The binder covers a largely hydrophobic surface of the ISDvu5 transposase from Selenomonadaceae, where a helix near the start of the chain lies beside a loop rich in aromatic residues. The target sequence may represent just one domain of the protein.

Target sequence: MDTLFLFSAALNLDAPWRVERVEFLPSKEKPSMKELHIYVGFACGGKFHCPEEGCVESMSAYDTSERTWRHLDFFQYKTYLHAALPRIRCKEHGTKTVSVPWARPNCGFTLLRP

Starting design, a 93-residue minibinder: GKQEILYKFIDLLLFIKEMKEIKDPKEARRLLRELVKALEEEAKEEGDKKALRAARRIARIAKRVIKKIKKLSKKEYRRAERKVFDIIVDYLQ

Folding the sequences together gives this model.
């Protein structure tokens, strides 16, 4: 039973983004309780826009950096979303980490999605 | 909205997945009633009759599992999970 696409749908993810892995892990604060960890990835060869305001450049990622956000709980689980964020080399703006559809820049919480 | 409905379906799927950890059938039935009520209320608010029918099918499956909670094999639990999963997939289509 493959639940990954259900989580992708619940998070309202569109290409190139999809849930790639889901893990239920013991909570560090209360090991008797479980947390839900959702890992989001992207399709190989995707192109990403430069995050600078007004920039029209679009290019492939040259590498990624990992990030974690707190998300709305599923059932009774504290839920965390993880993604390897693409980094791009914009001709005008240099190295940039692309923005993601589920969170504002520099925010540790995902946007609420009912 | 449809996203909130799907979220509540996933809550039900996870409830069934974790049901064997609930030792008291009365507590399991109470929790099921709360989860199903929340899903049905959201479905009614959205006018989503397909979601309402799916919720009722899942509730029937979950009630049967609770009734047999001490007698079900691991394979039978997985079968119930699969039926619930398939109902959710049909709802999405």
């Amino acid at each position: 039973m493959d639940t990954l696409f259900l989580f992708s749908a619940a998070l309202n993810l569109d290409a190139p983004w999809r849930v790639e892995r889901v893990e239920f892990l013991p909570s560090k604060e209360k090991p008797s309780m479980k947390e839900l960890h959702i890992y989001v990835g992207f399709a190989c060869g995707g192109k990403f826009h430069c995050p600078e305001e007004g920039c029209v450049e679009s290019m492939s990622a040259y590498d990624t950096s990992e990030r974690t956000w707190r998300h709305l709980d599923f059932f009774q689980y504290k839920t965390y979303l993880h993604a390897a964020l693409p980094r791009i080399r914009c001709k005008e703006h240099g190295t940039k980490t692309v923005s993601v559809p589920w969170a504002r820049p520099n925010c540790g919480f995902t946007l609420l999605r009912p | 909205g449809k996203q909130e409905i799907l979220y509540k379906f996933i809550d039900l799927l996870l409830f069934i997945k974790e049901m064997k950890e609930i030792k008291d059938p009365k507590e399991a039935r109470r929790l099921l009633r709360e989860l199903v009520k929340a899903l049905e209320e959201e479905a009614k608010e959205e006018g989503d009759k397909k979601a309402l029918r799916a919720a009722r099918r899942i509730a029937r499956i979950a009630k049967r599992v609770i009734k047999k909670i001490k007698k079900l094999s691991k394979k039978e639990y997985r079968r119930a999970e699969r039926k619930v999963f398939d109902i959710i997939v049909d709802y999405l289509q």

Every structure and outcome here is a model's prediction, untested by experiment. At the start, the binder's first helix runs across the target's Leu6, Phe7, Ala10 and loop residues Leu72 to Tyr77, while its fourth helix covers the target's N-terminus. All swaps are in the binder, and each mutant is made from, and compared with, the best design so far.

The first mutant combines Asp11 to Tyr with Leu14 to Phe, and computed binding drops sharply. In the first helix, Asp11 hydrogen-bonds to the backbone of target Phe75, and Leu14 nestles among target Phe24, Phe74, Phe75 and Tyr77. The mutant cannot be placed reliably, perhaps because the new rings crowd an already aromatic site.

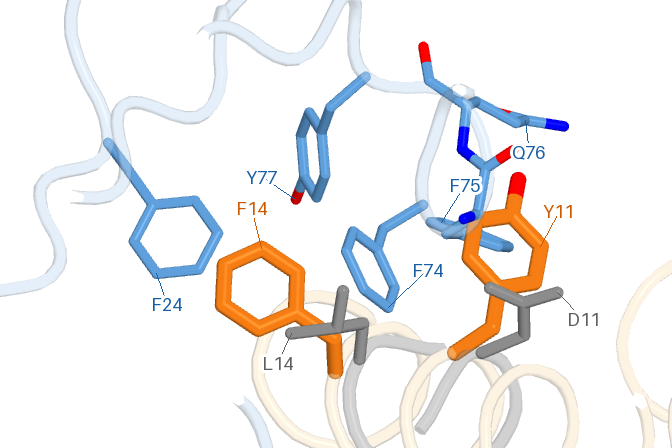
Leu14 to Phe and Asp11 to Tyr, laid onto the earlier design's pose near target Phe24, Phe74, Phe75 and Tyr77, with old side chains gray, new ones orange and target residues blue. Dashes in these pictures mark polar contacts in a single prediction; the text goes by what most predictions agree on, which may be fewer bonds.

With Tyr7 to His and Phe85 to Met, the modelled interaction gets stronger. His7 still lies against target Leu72 and Phe74, though it gives up Asp73. In the fourth helix, Met85 keeps target Asp2, Thr3 and Leu6 but leaves Met1 and Phe5. Lost contacts hardly explain a gain, though smaller side chains may settle more easily. Both swaps are carried forward.

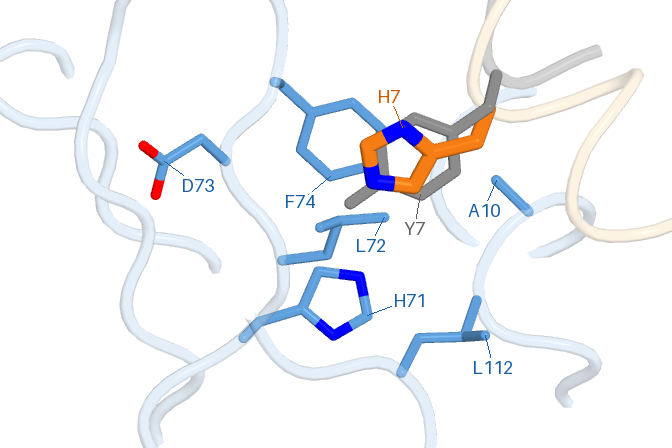
Tyr7 to His, with target Leu72, Asp73 and Phe74.

Gln3 to Gly with Asp11 to Phe is predicted to bind far worse, and yields no dependable bound structure. Glycine removes the side chain that bonded to the backbone of target Ala10, and it tends to loosen helices. Phenylalanine's ring cannot reproduce the hydrogen bond to target Phe75.

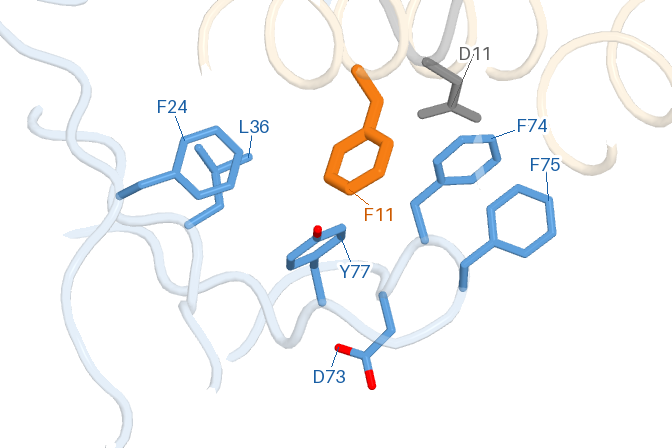
Asp11 to Phe, with target Asp73, Phe74 and Phe75.

Next come Ile10 to Trp, Asp11 to Tyr and Ile88 to Met, and computed binding falls steeply. Ile10 sits between target Leu6, Phe7 and Phe74, while Ile88 rests on target Leu6. The model cannot settle on a placement; adjacent bulky rings may hold the first helix off the surface.

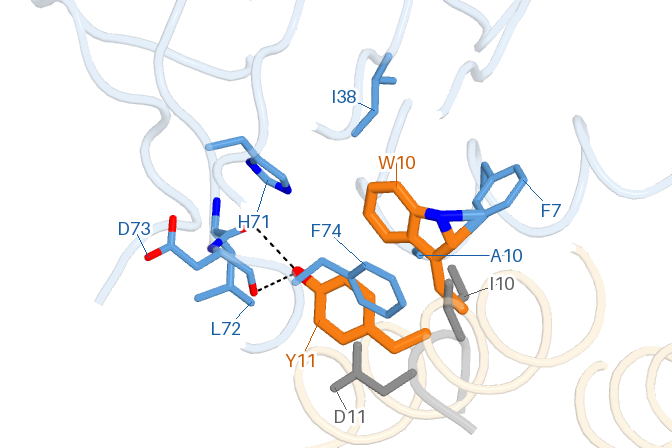
Ile10 to Trp and Asp11 to Tyr, with target Phe7, Leu72 and Phe74.

Glu46 to His together with Val89 to Leu raises computed binding. Position 46, in the second helix, makes no lasting contact either way. The longer Leu89 reaches target Asp2 and Phe5, which Val89 was not steadily touching, and binder Leu14 regains target Phe24. This added packing is a plausible cause, and both swaps stay.

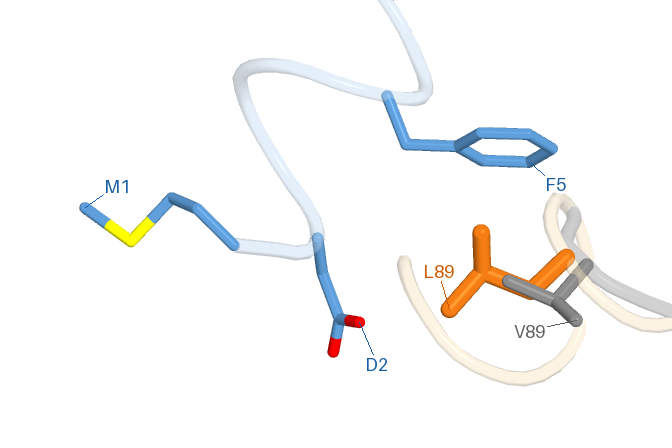
Val89 to Leu, with target Met1, Asp2 and Phe5.

After Ile10 to Leu and Ala55 to Val, predicted binding is about the same. Leucine meets the same target Leu6, Phe7 and Phe74 as its isomer, and position 55, in the third helix, stays out of contact. Neither swap is kept.

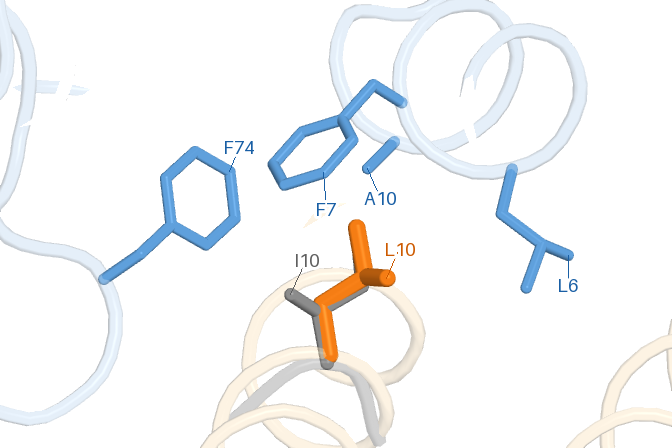
Ile10 to Leu, with target Leu6, Phe7 and Phe74.

Reverting His7 to Tyr, along with Val36 to Met, weakens the modelled interaction. His7 touches target Leu72 and by now bonds to its backbone, whereas Tyr7 holds only target Phe74. Binder Ile88 and Leu92 also lose packing on the target's helix. Position 36 makes no steady contact, so the larger ring is the likelier cause.

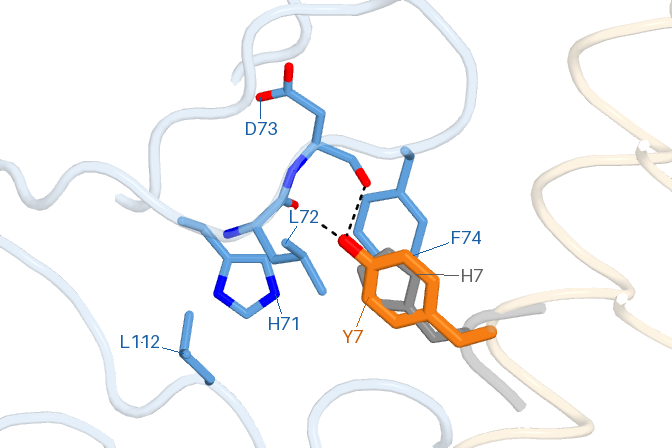
His7 to Tyr, with target Leu72, Asp73 and Phe74.

The mutant with Gln3 to Leu and Leu14 to Met is predicted to bind worse. Leu3 keeps target Asn12 but loses Leu112 and the hydrogen bond to Ala10. Met14 retains leucine's aromatic neighbours and adds target Leu36, but that extra reach evidently falls short of an overall gain.

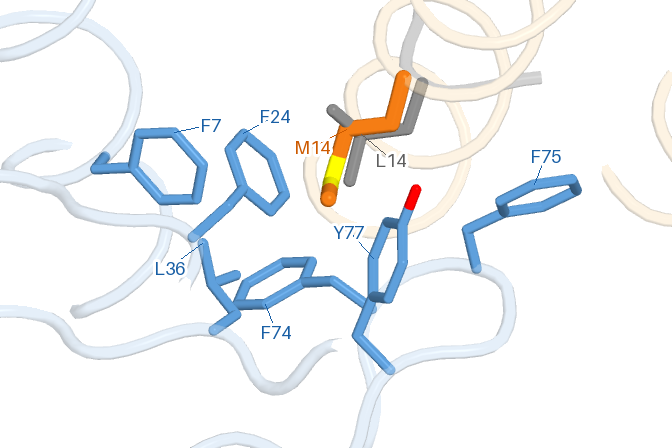
Leu14 to Met, with target Phe24, Leu36, Phe74, Phe75 and Tyr77.

Pairing Gln3 to Glu with His7 to Phe makes the modelled interaction much weaker. Glu3 trades the hydrogen bond to target Ala10 for one to Asn12. Phe7 lies against target Asp73, Phe74 and Pro114, but lacks the ring nitrogens with which histidine can bond to the backbone of target Leu72.

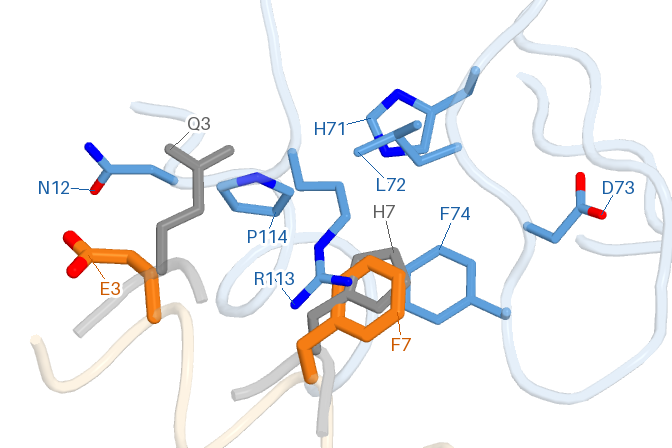
His7 to Phe and Gln3 to Glu, with target Asn12, Leu72, Asp73, Phe74 and Pro114.

Computed binding goes down with Gln3 to Leu and Asp11 to Glu. Leu3 again holds only target Asn12. Glu11 preserves the backbone bond to target Phe75, but binder Leu14 and Glu18 slip off that residue, and Glu18 loses its hydrogen bond to target Tyr77. The longer acid may nudge the helix away from the loop.

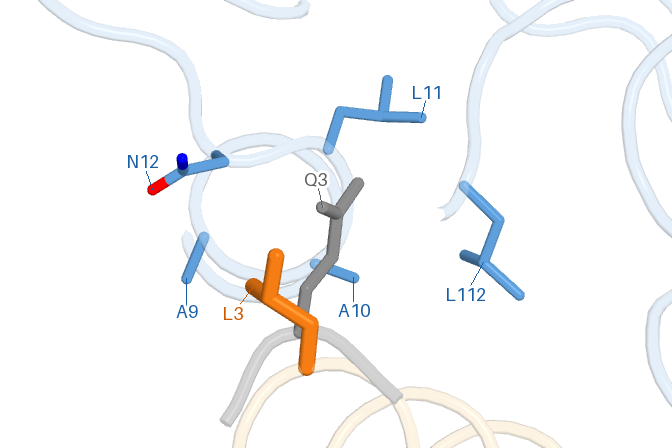
Gln3 to Leu, with target Ala10, Asn12 and Leu112.

Gln3 to Glu with Glu4 to Asp leaves the modelled interaction essentially unchanged. Glu3 touches target Ala10 and Asn12 without a hydrogen bond, and the shorter Asp4 only grazes target Leu112. Neither is retained, but the tolerance of Glu3 suggests that His7 to Phe drove the large loss when those two were paired.

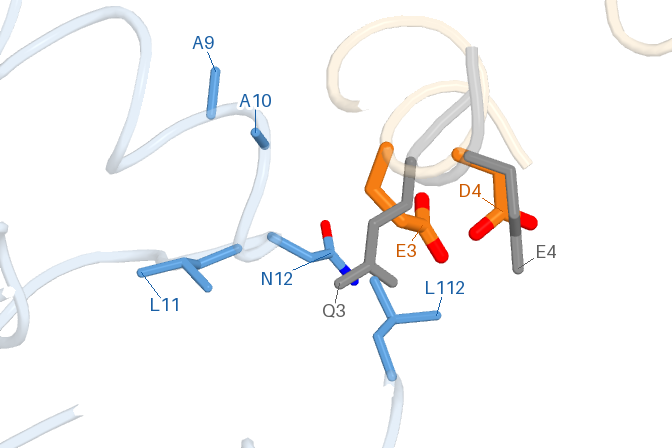
Gln3 to Glu and Glu4 to Asp, with target Ala10, Asn12 and Leu112.

A mutant carrying Ile10 to Thr, Leu13 to Tyr and Leu89 to Ala is predicted to bind better. The smaller Thr10 keeps target Leu6, Phe7 and Phe74, and Tyr13 rests on target Leu6, which Leu13 only brushed. Ala89 exchanges target Asp2 and Phe5 for Met1, joined there by binder Met85 and Ile88. Binder Leu14 gains target Phe7, though Gln3 loses its backbone bond. Trimming may let the helices sit closer, but no single swap can be credited. All three are carried forward.

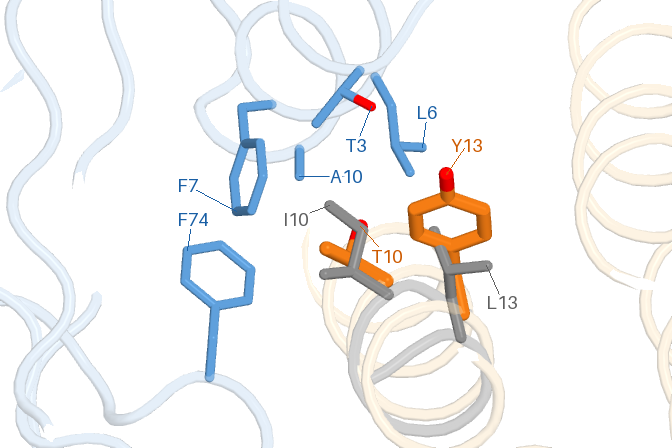
Ile10 to Thr and Leu13 to Tyr, with target Leu6, Phe7 and Phe74.

His7 to Phe, Asp11 to Tyr and Glu18 to Ile together send computed binding far down. Phe7 and Tyr11 find broad new packing, and Tyr11 bonds to the backbone of target Leu72. However, His7's backbone bond, now to target Asp73, disappears, as does Asp11's to target Phe75. Ile18 moves from target Phe75 and Tyr77 to Phe24 and Phe74. Extra hydrophobic contact seems a poor substitute for the earlier arrangement.

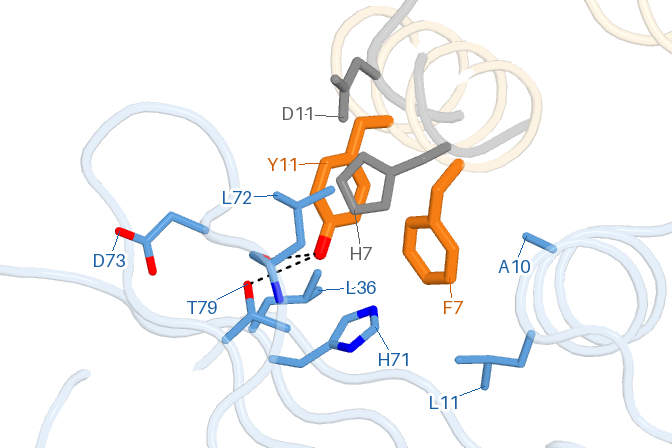
His7 to Phe and Asp11 to Tyr, with target Leu36, His71, Leu72 and Asp73.

The modelled interaction becomes far weaker with His7 to Ile and Glu18 to Met, and no trustworthy placement emerges. Isoleucine's side chain cannot bond to the backbone of target Asp73, and methionine removes the charge beside target Phe75 and Tyr77. Either could matter.

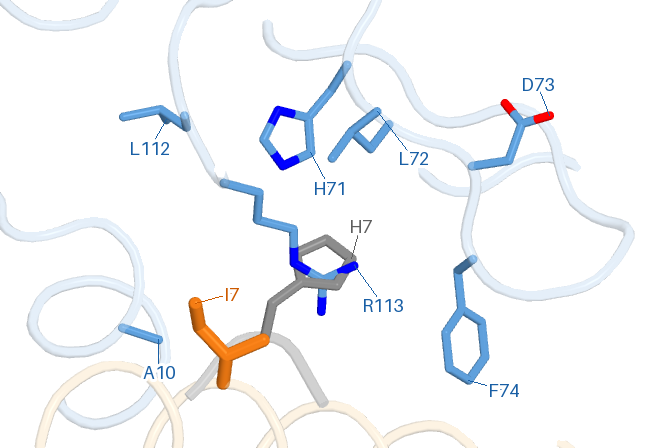
His7 to Ile, with target Leu72, Asp73, Phe74 and Leu112.

Combining Asp11 to Asn, Glu18 to Lys and, in the second helix, Leu31 to Phe gives much worse predicted binding. Asn11 keeps the backbone bond to target Phe75, and Phe31 reaches that residue where Leu31 only skimmed target Gln76. Yet the binder shifts, with Lys18 leaving target Phe75 for Phe24 and binder Leu14 losing target Phe24. The altered charges or the added bulk may be responsible.

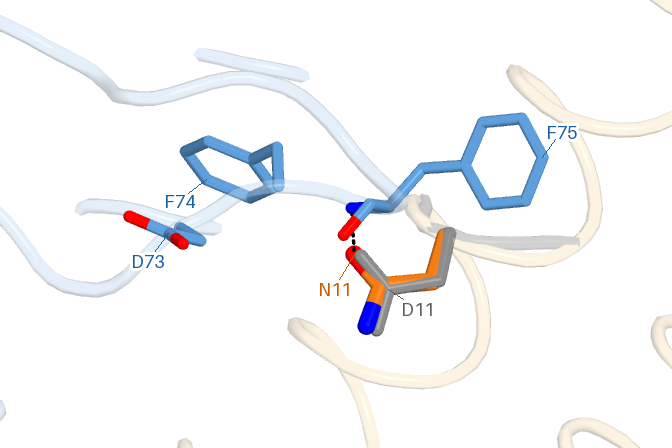
Asp11 to Asn, with target Asp73, Phe74 and Phe75.

With Thr10 to Ile, Phe15 to Leu and Leu31 to Ala, computed binding declines. Ile10 and Leu15 keep their predecessors' partners, and Ala31 is out of contact. Binder Gln3 recovers its bond to target Ala10, but His7 loses its bond to target Asp73 and Tyr13 leaves target Leu6. The smaller Leu15 may also cover target Phe75 less fully.

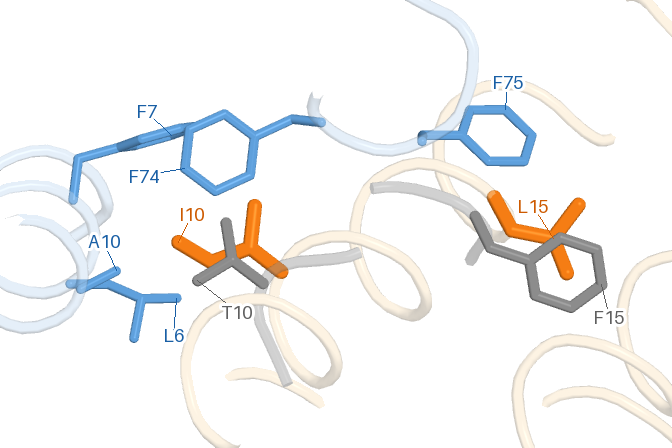
Thr10 to Ile and Phe15 to Leu, with target Leu6, Phe7, Phe74 and Phe75.

Leu6 to Gln, Ile88 to Val and Ala89 to Gly weaken the modelled interaction. The polar Gln6 keeps target Ala9 but loses Ala10. Val88 lets go of target Met1 and scarcely reaches target Leu6, while Gly89 only grazes Met1. The hydrophobic cover over this end of the target probably becomes too thin.

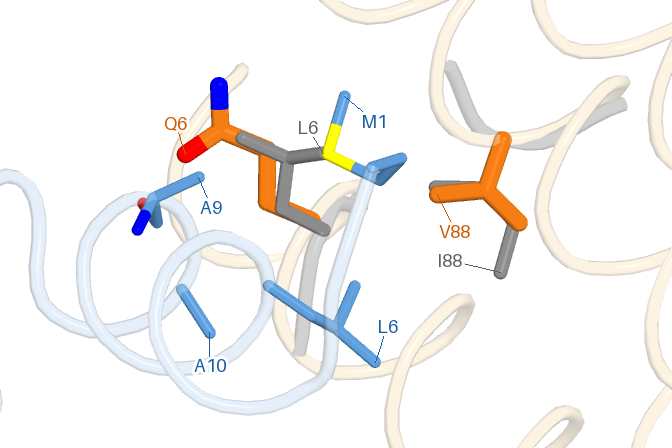
Leu6 to Gln and Ile88 to Val, with target Met1, Leu6, Ala9 and Ala10.

The mutant with Gln3 to Leu, Leu14 to Val and Glu18 to Leu is predicted to bind much worse. Leu3 loses target Leu112, the shorter Val14 misses target Phe74, and Leu18 trades target Phe75 for Phe24. Binder His7 also loses its backbone bond. A new salt bridge from binder Glu21 to target Lys34 apparently cannot compensate.

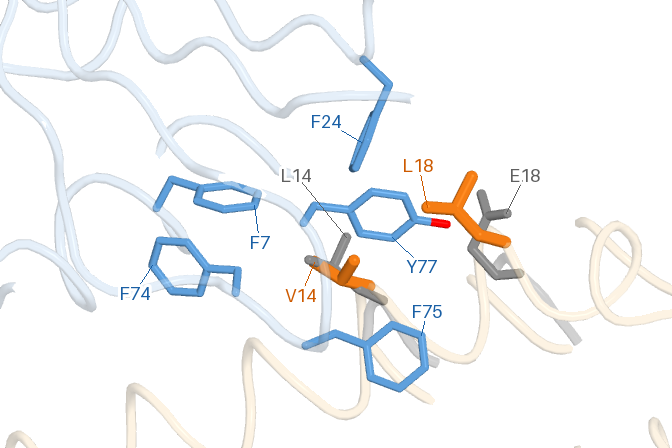
Leu14 to Val and Glu18 to Leu, with target Phe24, Phe74, Phe75 and Tyr77.

The best design overall differs from the start by Tyr7 to His, Ile10 to Thr, Leu13 to Tyr, Glu46 to His, Phe85 to Met and Val89 to Ala. It is predicted to bind far better than the starting design, with a confidently modelled interface.

Final design: GKQEILHKFTDLYLFIKEMKEIKDPKEARRLLRELVKALEEEAKEHGDKKALRAARRIARIAKRVIKKIKKLSKKEYRRAERKVMDIIADYLQ

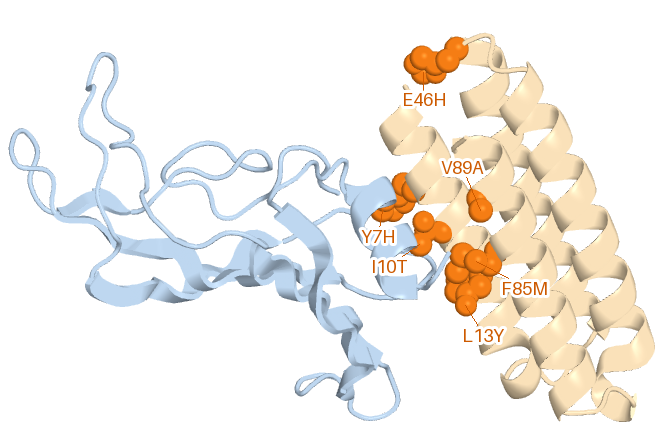
The whole final complex, with the target pale blue, the binder pale orange and side chains that differ from the start shown as orange spheres.

Because swaps always came in groups, preferences at single positions are inferences. The predictions favor a first helix with compact polar side chains facing the backbone of the target's loop: His7 at target Leu72 and Asp73, and Asp11 at target Phe75. They also favor keeping binder Leu14 in the target's aromatic cluster, Phe15 on target Phe75, and Glu18 beside target Tyr77. Binder position 10 suits a modest side chain, with threonine in the best design and isoleucine and leucine behaving alike.

Over the target's helix and N-terminus, the predictions favor hydrophobic cover from binder Leu6, Tyr13, Met85, Ile88 and Leu92, with room for alanine at 89. Binder position 3 takes glutamine or glutamate. The swaps to avoid are those found only in mutants with weaker computed binding: hydrophobic or larger residues at binder position 7, leucine or glycine at 3, and every replacement tried for Asp11, Leu14 or Glu18. Aromatic rings at position 11 always accompany large predicted losses, however inviting this hydrophobic surface looks.